Designing a minibinder against lumazine synthase

An arginine on a surface loop is the landmark of this site, offering a long side chain and a positive charge beside a stretch of aromatic and other nonpolar residues. The target is bacterial 6,7-dimethyl-8-ribityllumazine synthase, an enzyme of riboflavin biosynthesis. The binder has 92 residues and meets it with two helices. Every structure and every effect on binding described here comes from a computer prediction, and none has been measured.

Target sequence: MYREINRTQVPQDIAKDFKIAVVYASWHPEIIDKLIEGAKSTAIEANVPEENLQYFQVAGSYEIPQMVECLARSQTYAAIVPLGCVVQGRTNHFDLICNMLSTSLDQIGRKHAVAVSFGIVTAKDMDQAISRADGTKGNKGQEAMNAALSLAVSMKSAQ

Starting binder: SEIEEALAKVEAQIIAIAPKLHKAQEIMFELEDKIDEAEERGESKDSKNMKELEKAFEAVDKAESKLVEEAFKLHEMKRVLEELIEALKAAQ

Structure prediction before any mutation:
Amino acid sequence: MYREINRTQVPQDIAKDFKIAVVYASWHPEIIDKLIEGAKSTAIEANVPEENLQYFQVAGSYEIPQMVECLARSQTYAAIVPLGCVVQGRTNHFDLICNMLSTSLDQIGRKHAVAVSFGIVTAKDMDQAISRADGTKGNKGQEAMNAALSLAVSMKSAQ
Amino acid sequence: SEIEEALAKVEAQIIAIAPKLHKAQEIMFELEDKIDEAEERGESKDSKNMKELEKAFEAVDKAESKLVEEAFKLHEMKRVLEELIEALKAAQ
């Protein structure tokens, strides 16, 4: 039996000192912009100062793990929030790409003891990708920031 | 050590393969857009233009597939090498 973690609130007195890295891809800018706004609004609601959010742009989703590891290695950030978009379209290799990205990001977070969430939209087509960023089925950037902050708080408490 | 040197080489290969994957995906997206536009205009799947677009997409998709398989193997090699390094350090 699983207990659902409350993802709507992060203790404000802990998050106010967090530095957060947001790593985002350039591909599909309309979707990425919505993910960034969702992540930003979530961090601000959790009382993370806006000046503590640092943004790092990469060319595409394949570069995200490399930038995330560079930032994790610095030990500067309480959490790293990767934001990207992978659309299956006509390719036969969608699942392998998505698994490679999620596995790589998980390993980086564990290796460096830094909260790394998964804010990469993985969708069959553009309509589905848009729906995961525009509020109709939530916002993956908001979800990824909330998950990263929750994990970062938990990791700080375990120390 | 030889293991740490092997890890550095794998990491360099991961860095080198990423822009190739990105470029392949970019080309595939452009071809998909052209195919979608032709379908919206009512072009037959048997037209010369449509056949050429599908053939180009299949060629790039096949090349991207090989790059994805290589990248997956490189990431697995990285994981194994990192685990070996940690195990050797813990044994000291």
């Amino acid at each position: 039996m699983y207990r659902e973690i409350n993802r709507t609130q992060v203790p404000q007195d802990i998050a106010k000192d967090f530095k957060i890295a947001v790593v985002y891809a350039s591909w599909h800018p309309e979707i990425i912009d919505k993910l960034i706004e969702g992540a930003k609004s979530t961090a601000i609601e959790a009382n993370v100062p806006e000046e503590n959010l640092q943004y790092f742009q990469v060319a595409g989703s394949y570069e995200i793990p490399q930038m995330v590891e560079c930032l994790a290695r610095s030990q500067t950030y309480a959490a790293i929030v990767p934001l990207g978009c992978v659309v299956q379209g006509r390719t036969n290799h969608f699942d392998l790409i998505c698994n490679m990205l999620s596995t790589s990001l998980d390993q980086i977070g564990r290796k460096h003891a830094v909260a790394v969430s998964f804010g990469i939209v993985t969708a069959k087509d553009m309509d589905q990708a848009i729906s995961r960023a525009d509020g109709t089925k939530g916002n993956k950037g908001q979800e990824a920031m909330n998950a990263a902050l929750s994990l970062a708080v938990s990791m700080k408490s375990a120390q | 050590s030889e293991i740490e040197e092997a890890l550095a080489k794998v990491e360099a290969q991961i860095i080198a393969i990423a822009p190739k994957l990105h470029k392949a995906q970019e080309i595939m997206f452009e071809l998909e857009d052209k195919i979608d536009e032709a379908e919206e205009r009512g072009e037959s799947k048997d037209s010369k233009n449509m056949k050429e677009l599908e053939k180009a997409f299949e060629a790039v998709d096949k090349a991207e597939s090989k790059l994805v398989e290589e990248a997956f193997k490189l990431h697995e090699m990285k994981r194994v090498l990192e685990e070996l390094i940690e195990a050797l350090k813990a044994a000291q």

All substitutions are in the binder. Each mutant is built on the running best and compared with it, beginning with the starting design.

What does S65G do? Binder S65, in the second helix, lies against target H93 and hydrogen bonds to it.

Result: The mutant is predicted to bind more tightly and becomes the running best. Glycine hardly reaches H93, but binder D61 gains a hydrogen bond to target N92 and a backbone hydrogen bond with H93. Removing the side chain may let the helix settle better against this loop.

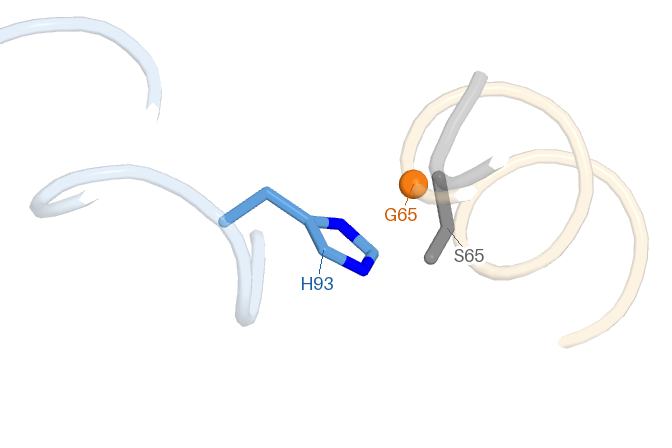
S65G beside target H93, with the old side chain in gray, the new one in orange and target residues in blue. Dashes in these pictures mark polar contacts in a single prediction; a bond that most other predictions lack is treated as absent in the text.

How does E32D fare? Binder E32, in the first helix, rests on target G89 and R90, the loop arginine, and hydrogen bonds to the R90 backbone.

Result: Predicted binding is about the same, so E32 stays. The shorter aspartate forms a salt bridge with R90 but gives up the backbone bond and the G89 contact, probably an even trade.

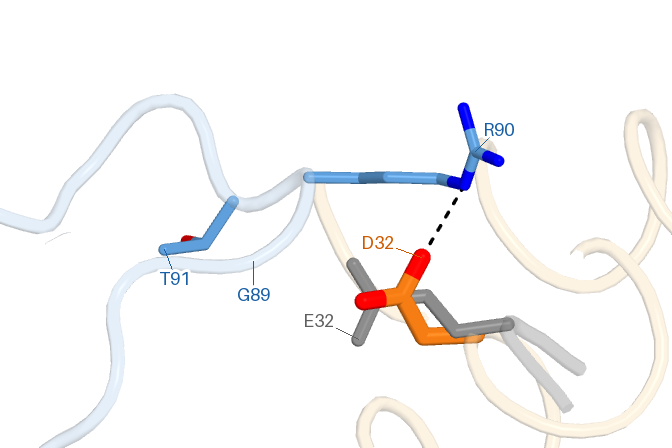
E32D with target G89, R90 and T91.

What happens with E64F? Binder E64, in the second helix, hydrogen bonds to target T91.

Result: This mutant is predicted to bind much more tightly and is carried forward. The phenylalanine packs against target H93 and I97. Nearby, binder Q25 gains a hydrogen bond to target Y62 and binder A71 reaches target M100, although the bond from D61 to target N92 goes. A ring probably suits this largely nonpolar patch better than a carboxylate, which is costly to strip of water.

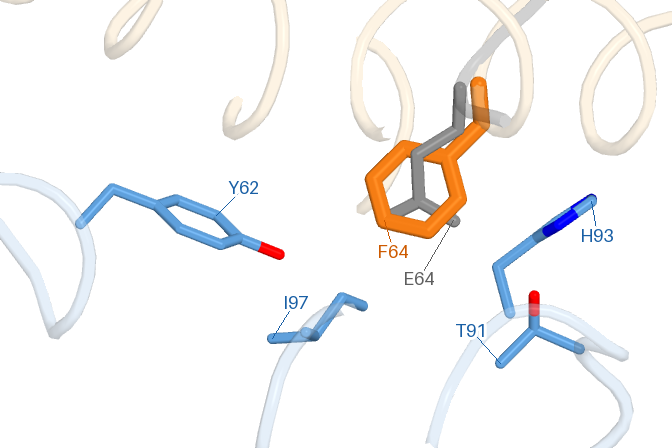
E64F among target Y62, T91, H93 and I97.

What is the effect of H75K? Binder H75, farther along the second helix, sits against target M100.

Result: The model predicts weaker binding, and H75 is retained. Lysine keeps the M100 contact and adds a hydrogen bond to target S104, while binder A71 loses M100 and binder R79 loses target Q107. The new bond may not make up for the packing lost around it.

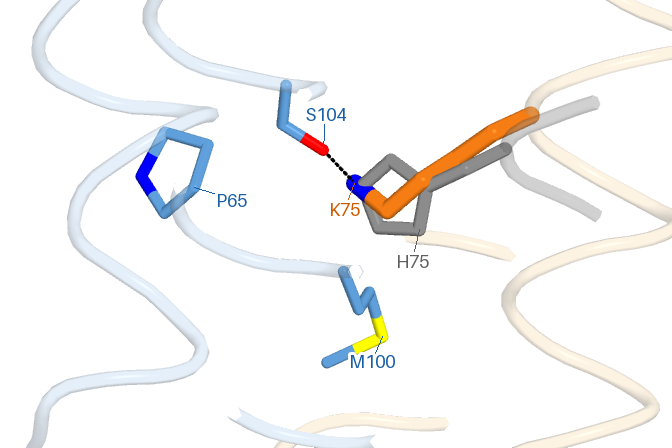
H75K with target P65, M100 and S104.

What comes of A18S+L21P+I35L? In the binder's first helix, A18 packs against target E63, L21 lies on target Y62, and I35 only grazes target R90.

Result: The triple mutant is predicted to bind far more weakly and is dropped. S18 scarcely meets E63, P21 still touches Y62, and L35 packs on R90. Binder E11 and I14 lose their contacts with target R73 and Q66, respectively. Proline, which lacks the backbone hydrogen a helix needs, is the natural suspect, but the three effects cannot be separated.

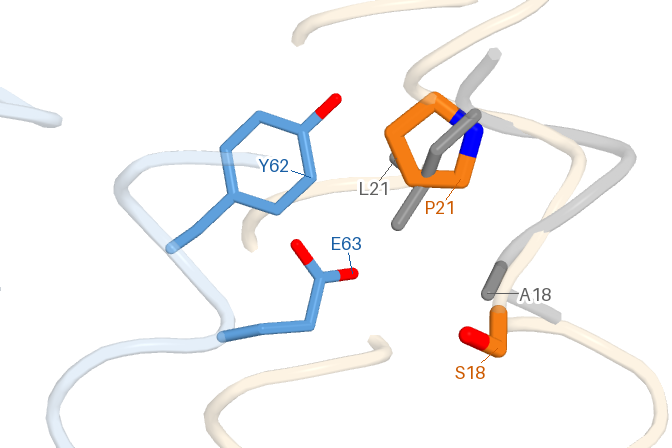
A18S and L21P near target Y62 and E63, with the old binder laid onto the new pose.

How does I15W compare? Binder I15, early in the first helix, makes only glancing contact with target Q66.

Result: Binding is predicted to be essentially unchanged, and I15 remains. Tryptophan spreads over target E63 and Q66, but these polar side chains probably offer little reward for a large nonpolar ring.

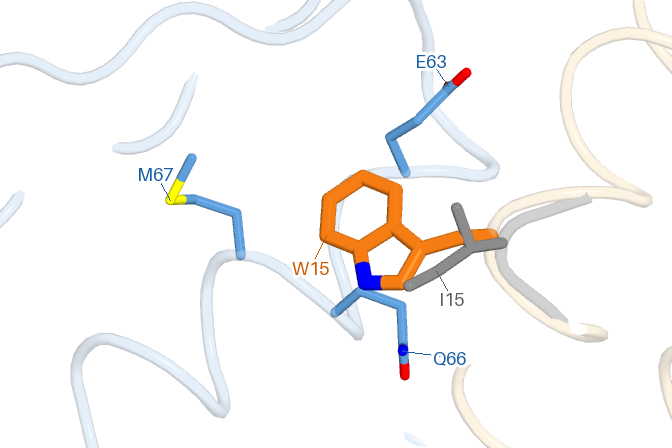
I15W with target E63, Q66 and M67.

What does L21M do? Binder L21 leans on the ring of target Y62.

Result: No real change in binding is predicted, so the running best keeps its leucine. Methionine makes the same contact, suggesting that either nonpolar chain can cover the tyrosine.

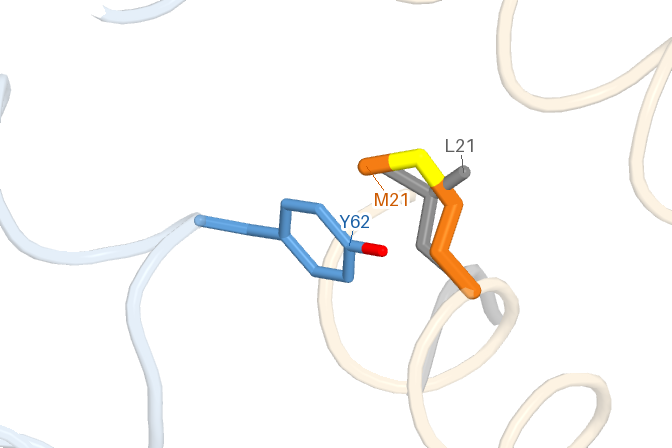
L21M beside target Y62.

What happens with Q25W? Binder Q25, midway along the first helix, touches target W27 and Y62 and hydrogen bonds to the latter.

Result: Much weaker binding is predicted, and the substitution is discarded. Tryptophan packs against target W27, V86 and T91 but loses Y62 entirely, and binder H22 loses its hydrogen bond to target E63. The bulky ring seems to displace useful polar interactions, even with aromatic neighbors to pack against.

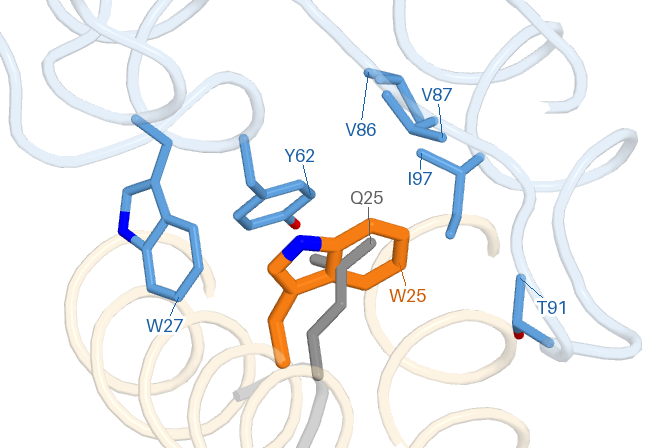
Q25W among target W27, Y62, V86, V87, T91 and I97.

How does E69K fare? Binder E69, in the second helix, just brushes target L96.

Result: The mutant is predicted to bind about as well as the running best and is not adopted. Lysine is equally distant from L96, so the charge at this peripheral position probably matters little. Elsewhere, the salt bridge from binder E11 to target R73 disappears at no evident cost.

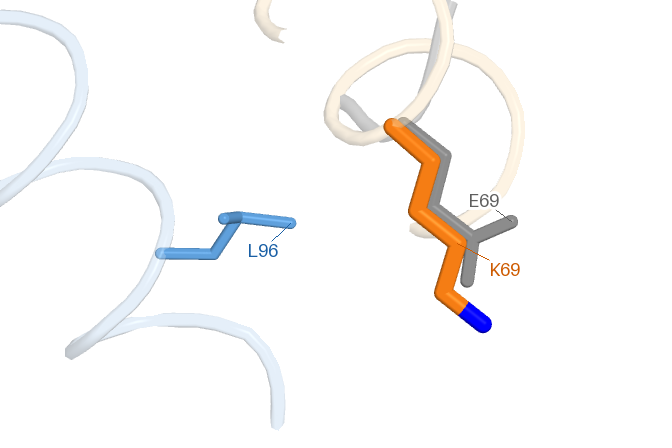
E69K near target L96.

What is the effect of I35R? Binder I35 lies at the edge of target R90, making little contact.

Result: This one is predicted to bind more weakly, so I35 stays. The new arginine brings a positive charge close to R90. Binder E32 and E54 gain salt bridges to R90, but D36 loses its own, and E32 loses its bond to the R90 backbone. Repulsion probably unsettles the acidic arrangement around the target arginine.

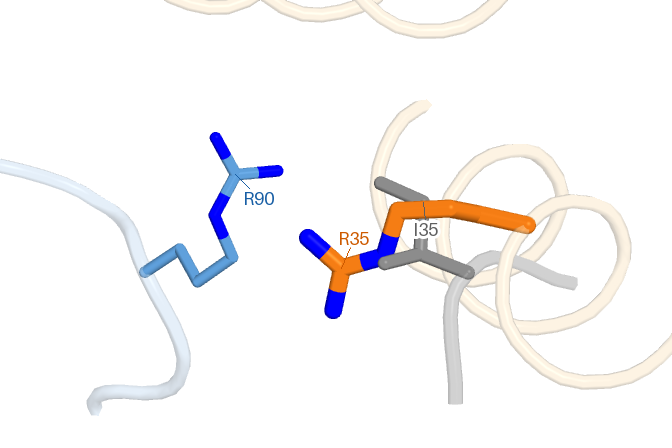
I35R beside target R90.

What comes of Q25D+E32D? Binder Q25 touches target W27 and hydrogen bonds to target Y62, while binder E32 lies on target G89 and R90 and bonds to the R90 backbone.

Result: The pair is predicted to bind more tightly and enters the running best. D25 preserves the glutamine's contacts. D32 keeps the loop contacts and adds both a salt bridge and another backbone hydrogen bond with R90. Binder F29 gains target H28 and M126, though binder H22 loses several contacts. Shorter side chains may seat the helix better. E32D alone was neutral in an earlier design, but Q25D is not tested alone, so the credit belongs to the pair.

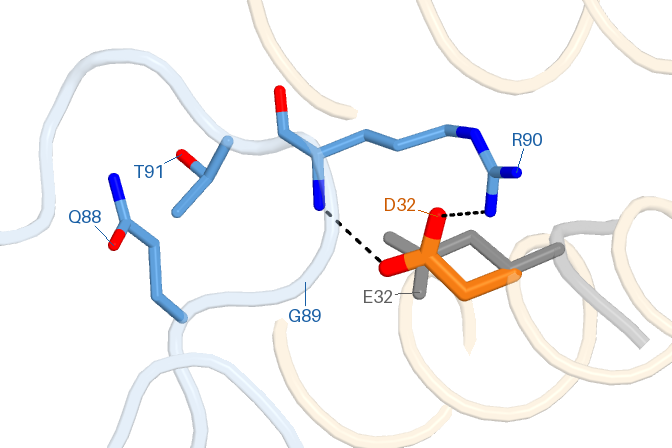
E32D with target Q88, G89, R90 and T91.

What does H75K do in this background? Binder H75 still rests on target M100.

Result: This time predicted binding hardly moves, and histidine is kept. Lysine again touches M100 and hydrogen bonds to target S104, and binder R79 again loses target Q107. No loss at binder A71 appears here, which may explain the milder outcome. In neither background does the S104 bond bring a net gain.

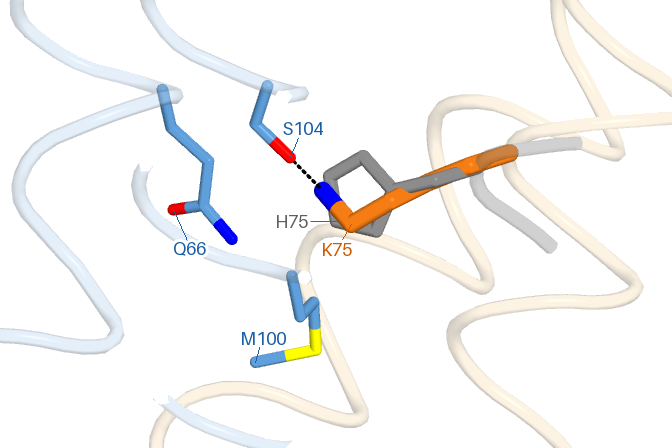
H75K with target Q66, M100 and S104.

How does E37A+F72L+E82D compare? Binder E37, in the first helix, has no lasting contact with the target. In the second helix, F72 covers target L96 and M100, and E82 forms a salt bridge with target K111 while lying near the like charge of target E69.

Result: Tighter binding is predicted, and all three substitutions are carried forward. A37 stays clear of the target, and L72 and D82 keep the same partners as their predecessors. The contacts do not explain the gain, and no single substitution can be credited.

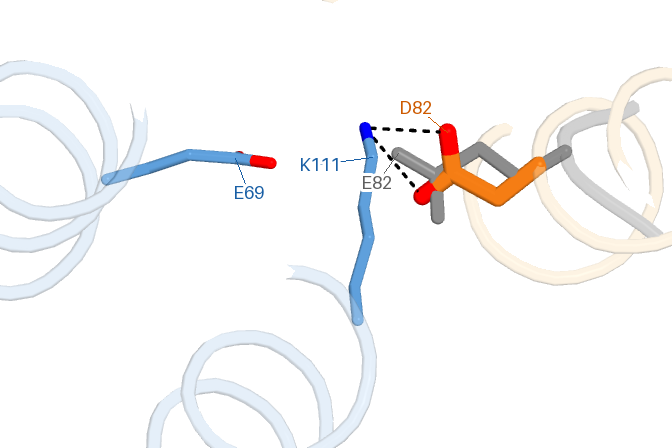
E82D with target E69 and K111.

What happens with D25Y+F29H? Binder D25 touches target W27 and hydrogen bonds to target Y62. One turn along, binder F29 nestles among target W27, H28, V87 and M126.

Result: The double mutant is predicted to bind more weakly and is set aside. Y25 hydrogen bonds to target H28 and the V87 backbone but no longer to Y62, and H29 loses its contact with V87. Losing the Y62 bond echoes Q25W, though a more polar ring at position 29 could also be responsible.

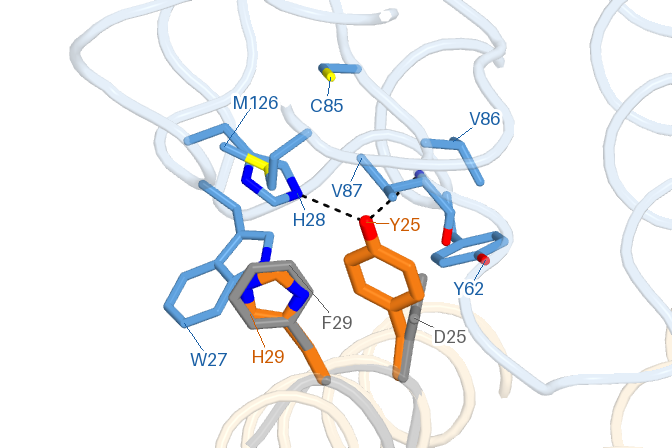
D25Y and F29H among target W27, H28, Y62, V86, V87 and M126.

What comes of E11D+E26F+V68L? Binder E11 forms a salt bridge with target R73 and lies near target E69. Binder E26 touches target W27, and binder V68 packs against target L96 and I97.

Result: Predicted binding stays about level, and none of the three is kept. D11 loses the salt bridge, F26 still lies on W27, and L68 extends its reach to target H93 and M100. Gains and losses may cancel, or each may be small.

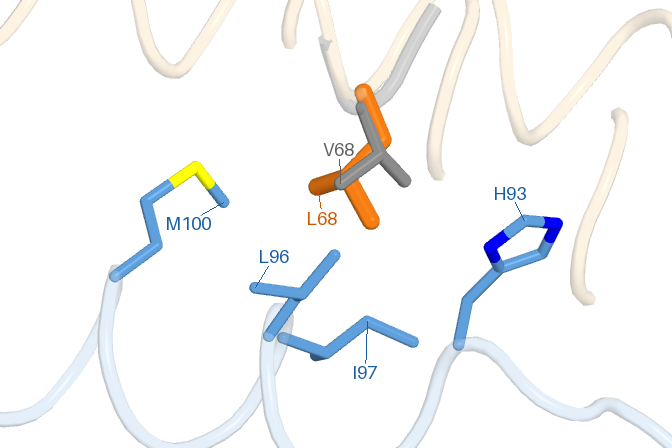
V68L among target H93, L96, I97 and M100.

The best design overall carries Q25D+E32D+E37A+E64F+S65G+F72L+E82D. It is predicted to bind much more tightly than the starting design, and its interface is modelled with confidence.

Final binder: SEIEEALAKVEAQIIAIAPKLHKADEIMFELDDKIDAAEERGESKDSKNMKELEKAFEAVDKAFGKLVEEALKLHEMKRVLDELIEALKAAQ

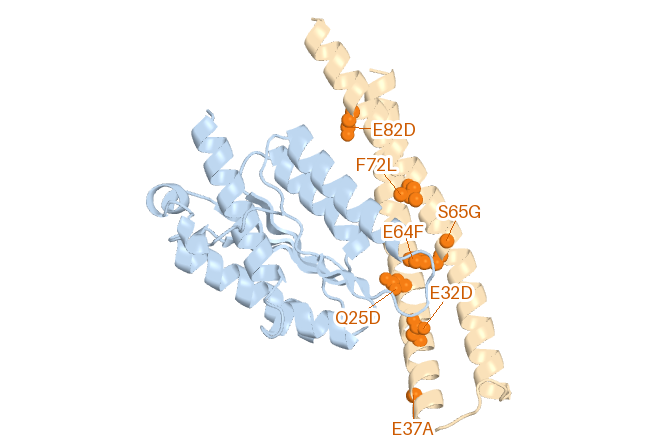
The final complex, with the target in pale blue, the binder in pale orange and side chains that differ from the start as orange spheres.

The predictions favor a binder that covers the target's nonpolar surface and surrounds its loop arginine with acids. The clearest single gain comes from phenylalanine at binder position 64, which finally packs against target Y62, H93 and I97, with glycine favored next door at 65. Binder V68, L72 and H75 continue the cover over target L96, I97 and M100. On the first helix, leucine or methionine suits position 21, and F29 lies among target W27, H28, V87 and M126. Position 25 appears to want a modest polar side chain that hydrogen bonds to target Y62. Binder D32, D36 and E39 pair with target R90, and D61 holds target T91 and H93.

The predictions argue against large aromatics at binder position 25, positive charge beside target R90 and, less certainly, proline within the first helix. They show no benefit from extra bulk at binder position 15, lysine at 75 or a charge reversal at 69.